User: The target is tetratricopeptide repeat protein 9C from jawed vertebrates, possibly just one domain, and the binder is an antibody Fv.

Target: MEPVNYERVREYSQKVLERQPNNAKALYRAGVAFFHLQDYDQARHYLLAAINRQPKDANVRRYLQLTQSELSSYHRKEKQLYLGMFG

Starting Fv: VH: EVQLVESGGGLVQPGGSLRLSCAASGFTFSSYLMNWVRQAPGKGLEWVSYIINVIDSIYYADSVKGRFTISRDNAKNSLYLQMNSLRAEDTAVYYCARLYSGVIRGSVYSALDYWGQGTLVTVSS VL: DIVMTQSPLSLPVTPGEPASISCRSSQSFLHRNGNTWLDWYLQKPGQSPQLLIYLVSNRASGVPDRFSGSGSGTDFTLKISRVEAEDVGVYYCMQSRFLLTFGQGTRLEIK

Structure prediction before any mutation:
Amino acid sequence: MEPVNYERVREYSQKVLERQPNNAKALYRAGVAFFHLQDYDQARHYLLAAINRQPKDANVRRYLQLTQSELSSYHRKEKQLYLGMFG
Amino acid sequence: EVQLVESGGGLVQPGGSLRLSCAASGFTFSSYLMNWVRQAPGKGLEWVSYIINVIDSIYYADSVKGRFTISRDNAKNSLYLQMNSLRAEDTAVYYCARLYSGVIRGSVYSALDYWGQGTLVTVSS
Amino acid sequence: DIVMTQSPLSLPVTPGEPASISCRSSQSFLHRNGNTWLDWYLQKPGQSPQLLIYLVSNRASGVPDRFSGSGSGTDFTLKISRVEAEDVGVYYCMQSRFLLTFGQGTRLEIK
Repeated sequence: MEPVNYERVREYSQKVLERQPNNAKALYRAGVAFFHLQDYDQARHYLLAAINRQPKDANVRRYLQLTQSELSSYHRKEKQLYLGMFG
Repeated sequence: EVQLVESGGGLVQPGGSLRLSCAASGFTFSSYLMNWVRQAPGKGLEWVSYIINVIDSIYYADSVKGRFTISRDNAKNSLYLQMNSLRAEDTAVYYCARLYSGVIRGSVYSALDYWGQGTLVTVSS
Repeated sequence: DIVMTQSPLSLPVTPGEPASISCRSSQSFLHRNGNTWLDWYLQKPGQSPQLLIYLVSNRASGVPDRFSGSGSGTDFTLKISRVEAEDVGVYYCMQSRFLLTFGQGTRLEIK
């Protein structure tokens, strides 16, 4: 078993979405890939698009919640760094 | 035909409270991130708050945090804004707006694709 | 917090001539995986705002092709190739990376 290559998952999912923009599985997989690549801004938007199509999907909801938590922490840290530069 | 209709605006004294409603129709309300955006008379647009329905995730602009509470009731297709400790600077037209998320050429986007007509809140002594 | 700064704030234009509106962000939107969540909205007199351009350069449904968007990093531009009377209103850029932030608005008026 090979470890998951999230860069390849992202690339493949985006290619599927070029032809199938409403494919909820591909939206979810792109979101999960971006999450594990620590690109939480991208992950959030893909997971929002996934939830618009499958609002009851527990896996989408879980990753969207994880992503929002990481985004809140990330942006709080950015704000503190910015304030430190001027403080 | 997506429709968003705000109501509940009016005249209120500083320190008072007001509850805004937004009735949604023509789409699956429960699957969308919903927003309040306000516009003071003669001024620009200011984002106020959003709520992500399917997770417990709510965010506020710093200017309203601790005073305003966003909520939604999916059974009634309704978005709410409870406004407490109102100040003169809260005077504005309040819009509800839907954040749609889609894909173009493999790239994701999110945009406020539908807005209500707005409801006026006036805070004056 | 991301600050969006528009220029000019007031833009009088002769009908039939081009118009250009600038929007600058306080933080770069360049990601290594690179979507730029920069939109443009138009608020015509007496109306609610309406989506005009999303993802920098994509026109919303029903938007005439005289409207175009461009830019990257911190600098973005909305262009109208030939202004018509119906284009009067206030134009806002907006970022939606995490929270939403609007520019101050550019009021386009007919001379």

Where is the site?

Expert: It is mostly helical, running from D41 to R53 and R61 to Y82, with a patch near L17. All structures and binding effects here are computed, not measured. H: and L: mark the antibody's heavy and light chains, each numbered sequentially; unprefixed residues are the target's. The incumbent is the best design so far, on which each variant is built.

User: Take H:I52->P + H:S101->G + H:G106->A + H:S107->I. H:I52 in CDR-H2 rests against L48 and Q68. In CDR-H3, H:S101 meets L48 and A49, H:G106 hydrogen-bonds to Y46, and H:S107 grazes it. Is this predicted to be a stronger partner?

Expert: No, a far weaker one. Alanine adds contact around L17, but proline and glycine both give up L48. Uncovering that hydrophobic side chain may be costly, though no substitution is isolated.

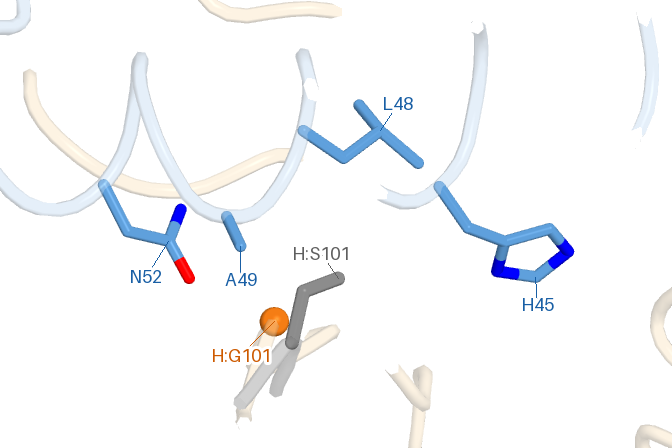
H:S101->G near H45, L48, A49 and N52, with the old side chain gray, the new orange and target residues blue. Each close-up shows one of several predicted models, with close polar atoms joined by dashes; the text follows the consensus of the predictions, so the two can differ.

User: Where does H:S101->E stand in predicted binding? The serine's backbone also hydrogen-bonds to N52 and R53.

Expert: About level with the incumbent. Glutamate keeps L48, A49 and the R53 bond, and bonds to H45. The lost N52 bond and H:L33's lost contact with L48 may offset that gain.

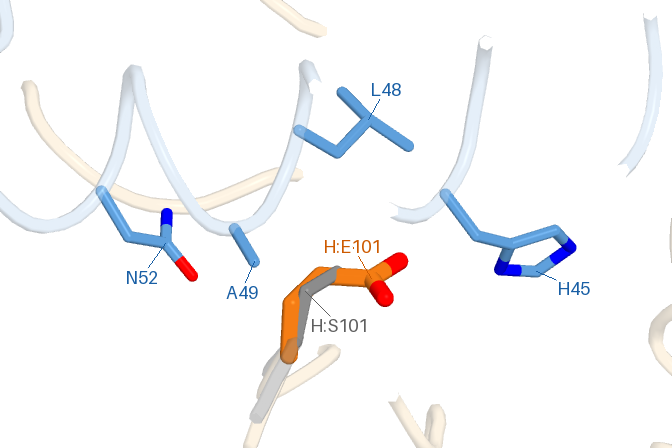
H:S101->E with H45, L48, A49 and N52.

User: Is H:Y100->D + H:S101->G + H:S110->D + L:N35->Y expected to bind worse? H:Y100 hydrogen-bonds to R53, H:S110 to H45, and L:N35 in CDR-L1 to Q42.

Expert: Yes, far worse. H:D110 forms a salt bridge with R44, but those side-chain hydrogen bonds disappear, and glycine again leaves L48 and A49. The new charge pair apparently cannot compensate.

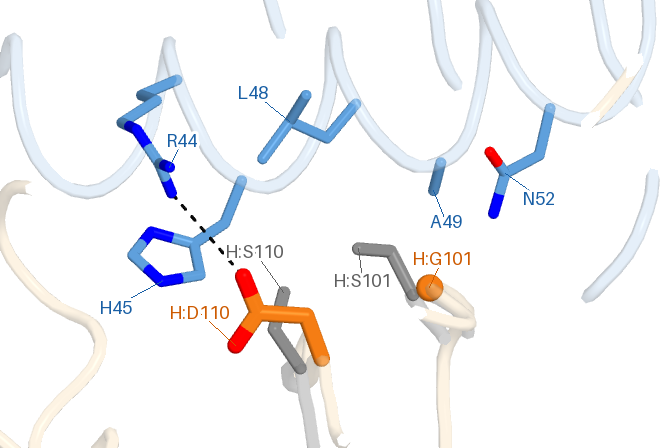
H:S101->G and H:S110->D with R44, H45, L48, A49 and N52.

User: Is H:I55->N + H:Y100->W + H:S101->D + L:R97->L a predicted improvement? Besides the R53 and L48 contacts, this involves H:I55, lying along R61, L64, Q65 and Q68, and L:R97, which pairs with D41 and E78.

Expert: No, a large step backward, and the pose shifts. Aspartate pairs with R53, but asparagine and tryptophan find no lasting contact, and leucine cannot make salt bridges. Losing both hydrophobic and charged anchors probably contributes.

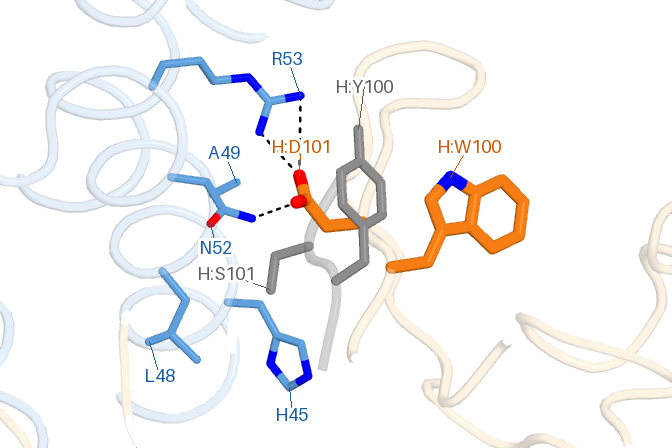
H:S101->D and H:Y100->W with H45, L48, A49, N52 and R53.

User: H:L33 in CDR-H1 touches L48. Does H:L33->F make a stronger partner in the model?

Expert: No, a weaker one. The ring reaches I51 and N52 as well, but H:S31 and H:Y32 lose their packing against N52, and H:S31 leaves P55. The bulk seems to displace its neighbours.

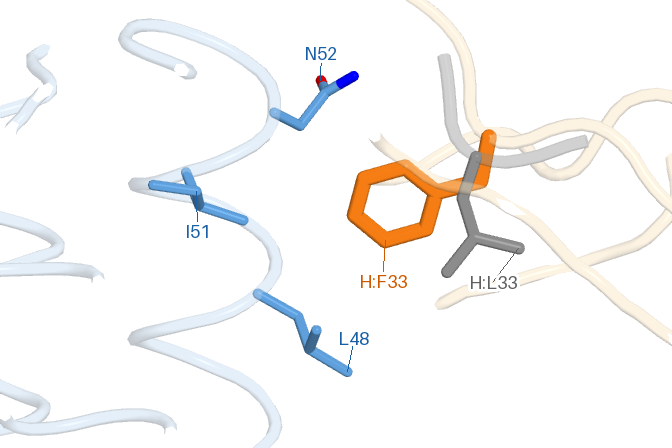
H:L33->F with L48, I51 and N52, the old binder superposed on the new pose.

User: H:G102 only brushes A49 and R53. Where does H:G102->Q stand in predicted binding?

Expert: Far behind the incumbent. Glutamine makes no lasting contact, and the same CDR-H1 packing is lost. The loop may need glycine's small size or backbone flexibility here.

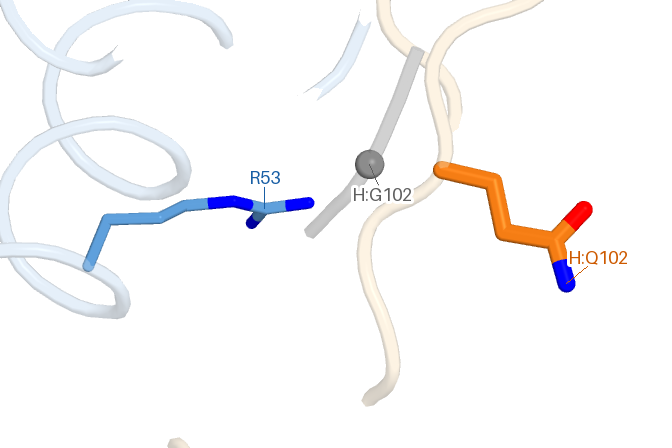
H:G102->Q with R53.

User: Is H:Y32->S + H:R105->I + H:S107->G + L:W37->V expected to bind worse? H:Y32 leans on N52, H:R105 and H:S107 skim E18 and Y46 respectively, and L:W37 covers D41, Q42 and H45.

Expert: Yes, far worse. Valine retains only H45, positions 32 and 105 lose touch, and glycine still skims Y46. Removing the aromatic surfaces is a plausible cause, though not tested separately.

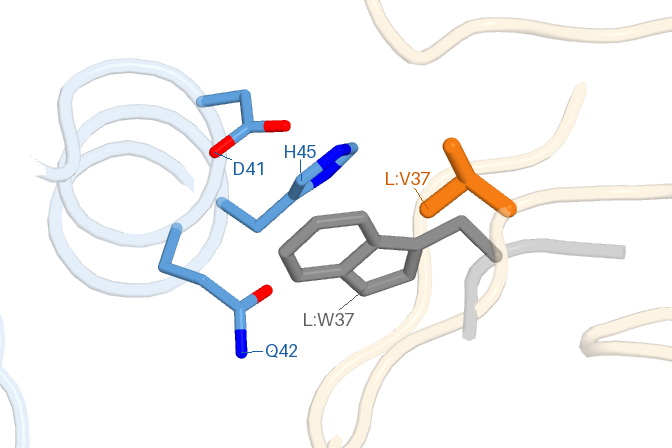
L:W37->V with D41, Q42 and H45.

User: Is H:L33->R + H:Y59->V + H:Y100->F + L:N35->E a predicted improvement? The original residues meet L48, S72, R53 and Q42 respectively, all but the leucine through hydrogen bonds.

Expert: No, a large step backward. Arginine brings positive charge close to R44, and the other replacements lose the hydrogen bonds; phenylalanine, for instance, lacks tyrosine's hydroxyl. Repulsion and lost bonds could both matter.

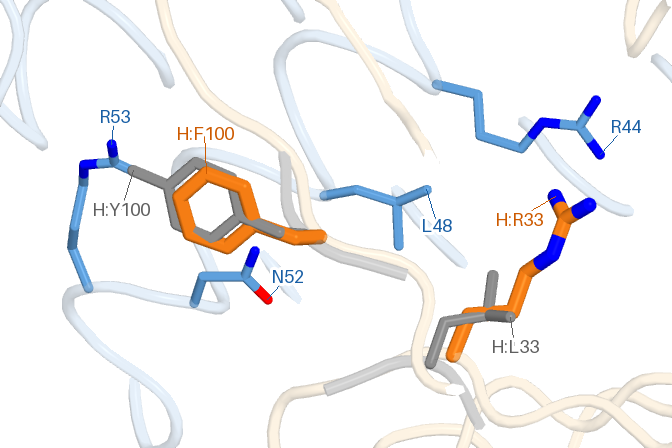
H:L33->R and H:Y100->F with R44, L48, N52 and R53.

User: L:S96 in CDR-L3 bonds to H45 through its backbone. Does L:S96->R give a stronger predicted partner?

Expert: Yes, a stronger one, and it becomes the incumbent. The backbone now bonds to R44, and H:Y50 gains a hydrogen bond to Q68. The arginine forms no salt bridge with the target, so the benefit may come from subtle reseating.

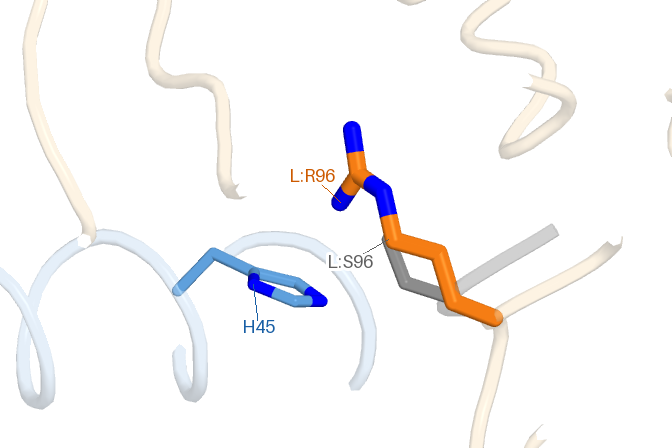
L:S96->R with H45.

User: Where does H:S31->G + L:Q27->F + L:N35->D + L:F98->Y stand in predicted binding? H:S31 meets N52 and P55, L:Q27 grazes E78, and L:N35 bonds to Q42. L:F98 lies against L71, S72 and H75, its backbone bonded to R44.

Expert: Behind the incumbent. Glycine keeps backbone bonding to N52 but loses P55, L:F27 still grazes E78, and aspartate keeps Q42. Tyrosine sits against H75 and K79, giving up L71, S72 and R44. Its hydroxyl may fit poorly near L71, but the other substitutions cloud that reading.

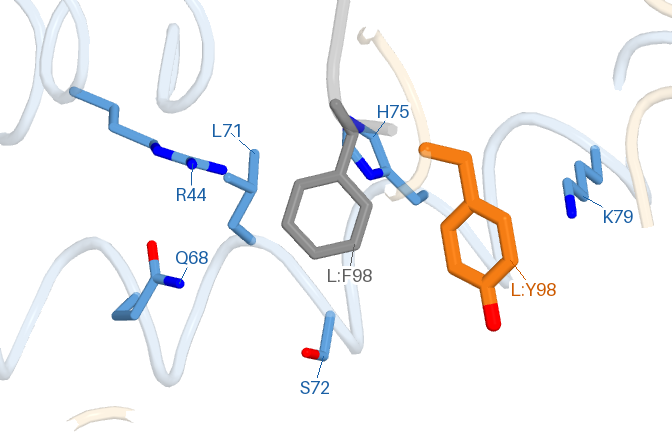
L:F98->Y with R44, Q68, L71, S72, H75 and K79.

User: Is H:V54->F + H:V108->S + L:R32->A + L:R97->W expected to bind worse? H:V54 contacts I51 and R61, H:V108 contacts H45 and Y46, L:R32 bonds to the backbone of L37, and L:R97 engages D41, R44 and E78.

Expert: Yes, far worse. The model cannot place this antibody reliably, so there are no trustworthy new contacts to explain the result.

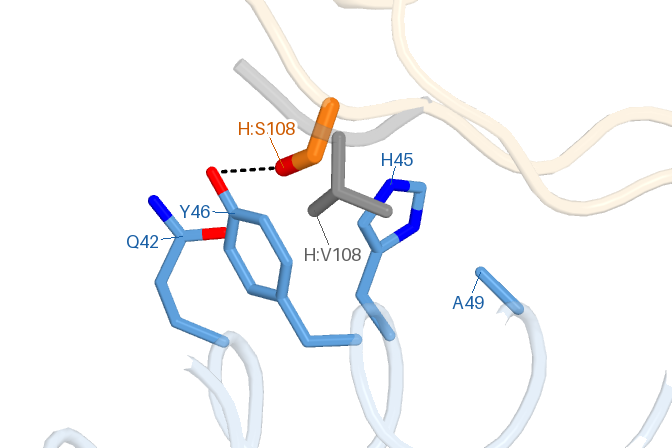
H:V108->S with Q42, H45, Y46 and A49.

User: Is H:V108->I + H:A111->T + L:H31->R + L:R96->S a predicted improvement? H:V108 sits against H45 and Y46, H:A111 has no lasting contact, L:H31 hydrogen-bonds to D39 and D41, and L:R96 bonds to R44 through its backbone.

Expert: Yes, an improvement, and the new incumbent. L:R31 forms a salt bridge with D41, isoleucine keeps H45 and Y46, and threonine stays off the target. The restored serine regains its backbone bond to H45, so arginine at 96 is dispensable in this combination. Charge pairing and a fuller hydrophobic side chain may help, but neither can be credited alone.

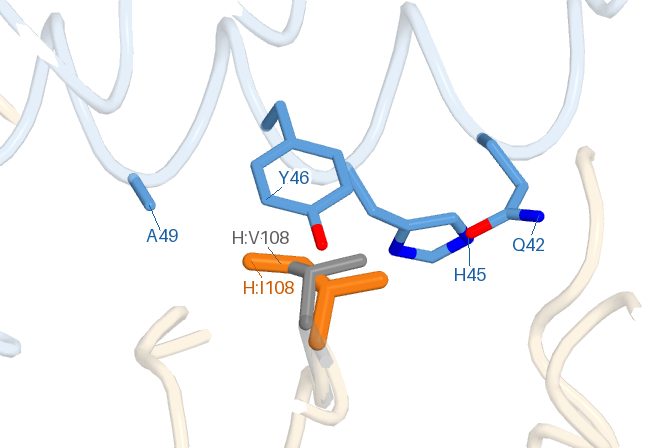
H:V108->I with Q42, H45, Y46 and A49.

User: L:F98 still meets R44, L71, S72 and H75. Does L:F98->M give a stronger predicted partner?

Expert: No, a far weaker one. Methionine touches H75 and E78 and lets go of the rest, while L:R97 loses its backbone bonds to R44 and H45. The phenyl ring probably seats this whole stretch of CDR-L3.

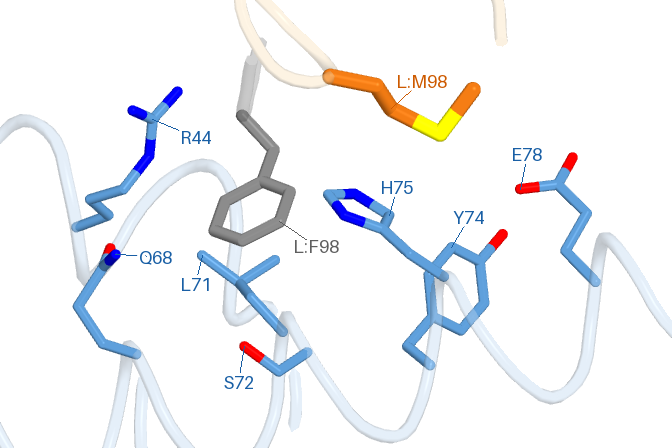
L:F98->M with R44, Q68, L71, S72, Y74, H75 and E78.

User: H:L99 makes only glancing contact with L48 and N52. Where does H:L99->I stand in predicted binding?

Expert: Far behind the incumbent. Isoleucine has no lasting contact, H:Y59 slips from S72, and L:L99 from H75. The contacts hardly explain so large a drop; branching near the backbone may disturb the base of CDR-H3.

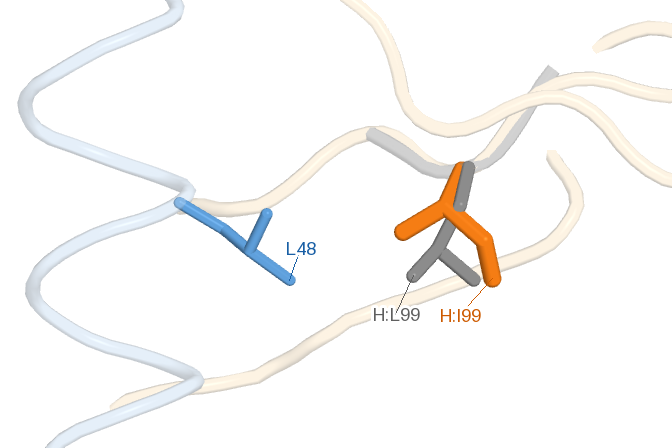
H:L99->I with L48.

User: Is H:I58->K + H:Y100->E + H:I104->N + H:S107->R expected to bind worse? Of these, only H:Y100 holds the target, through R53.

Expert: No, about equally, so the incumbent stays. Glutamate replaces the hydrogen bond with a salt bridge to R53, and the others remain out of contact. It seems to reach R53 where the shorter aspartate did not, although the surrounding substitutions differ.

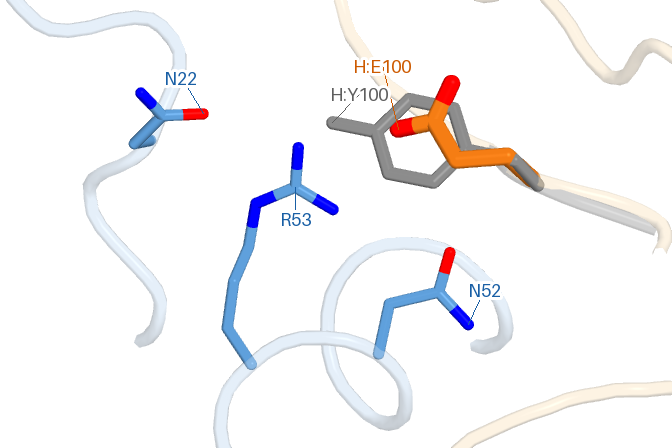
H:Y100->E with N22, N52 and R53.

User: Is H:S31->N + H:Y59->N + H:L99->A + L:F98->H a predicted improvement? H:S31 meets N52 and P55, H:Y59 meets Q68 and S72, H:L99 brushes L48 and N52, and L:F98 holds R44, L71, S72 and H75.

Expert: No, a large step backward. H:N31 keeps N52 and P55, but the other replacements lose contact, and H:Y50 loses its bonds to R44 and Q68. This fits the sensitivity already seen at H:L99 and L:F98.

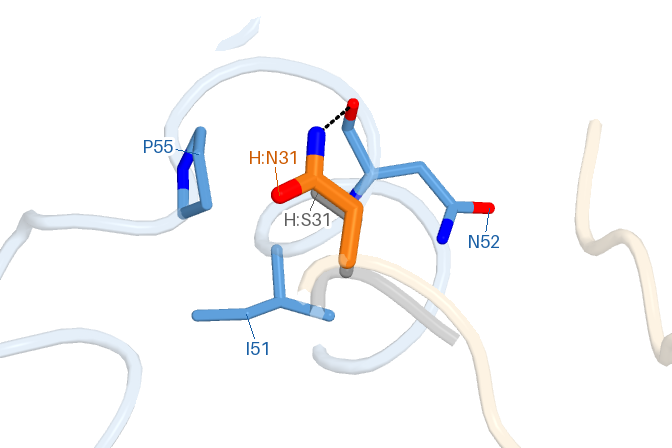
H:S31->N with I51, N52 and P55.

User: Which design is best overall?

Expert: The one carrying H:V108->I + H:A111->T + L:H31->R, with L:S96 as it began. It is predicted to bind far better than the starting Fv, with a confidently modelled interface.

Final Fv: VH: EVQLVESGGGLVQPGGSLRLSCAASGFTFSSYLMNWVRQAPGKGLEWVSYIINVIDSIYYADSVKGRFTISRDNAKNSLYLQMNSLRAEDTAVYYCARLYSGVIRGSIYSTLDYWGQGTLVTVSS VL: DIVMTQSPLSLPVTPGEPASISCRSSQSFLRRNGNTWLDWYLQKPGQSPQLLIYLVSNRASGVPDRFSGSGSGTDFTLKISRVEAEDVGVYYCMQSRFLLTFGQGTRLEIK

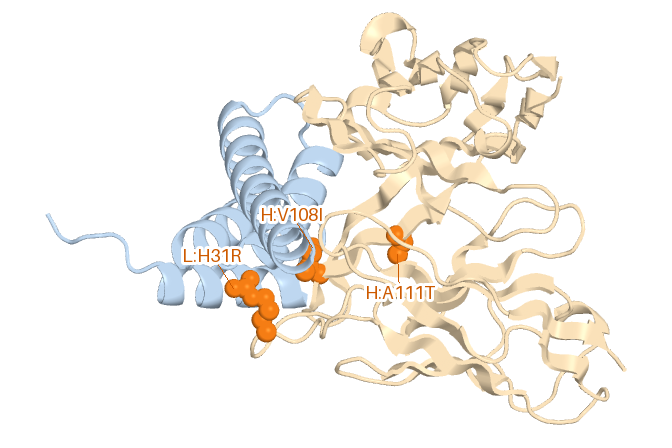
The final complex, with the target pale blue, the binder pale orange and side chains that differ from the start as orange spheres.

User: What does this target want from a binder?

Expert: The predictions favor aliphatic cover along its helices: H:L33 and H:I52 at L48, H:V54 at I51, H:I55 at L64, and H:I108 at H45 and Y46. They favor aromatic rings at L:F98, against L71 and H75, and L:W37, over D41, Q42 and H45. Around these, D41 suits the positive charges of L:R31 and L:R97, R53 accepts tyrosine or glutamate at H:100, and H:Y50 and H:Y59 supply hydrogen bonds. H:101 takes serine or glutamate.

The clearest things to avoid, from single substitutions, are phenylalanine at H:33, glutamine in place of H:G102, isoleucine in place of H:L99, and methionine in place of L:F98. Combined substitutions also caution against glycine at H:101, arginine at H:33 beside R44, and removing the charge of L:R97. Even residues with little target contact may be needed to keep the loops in shape.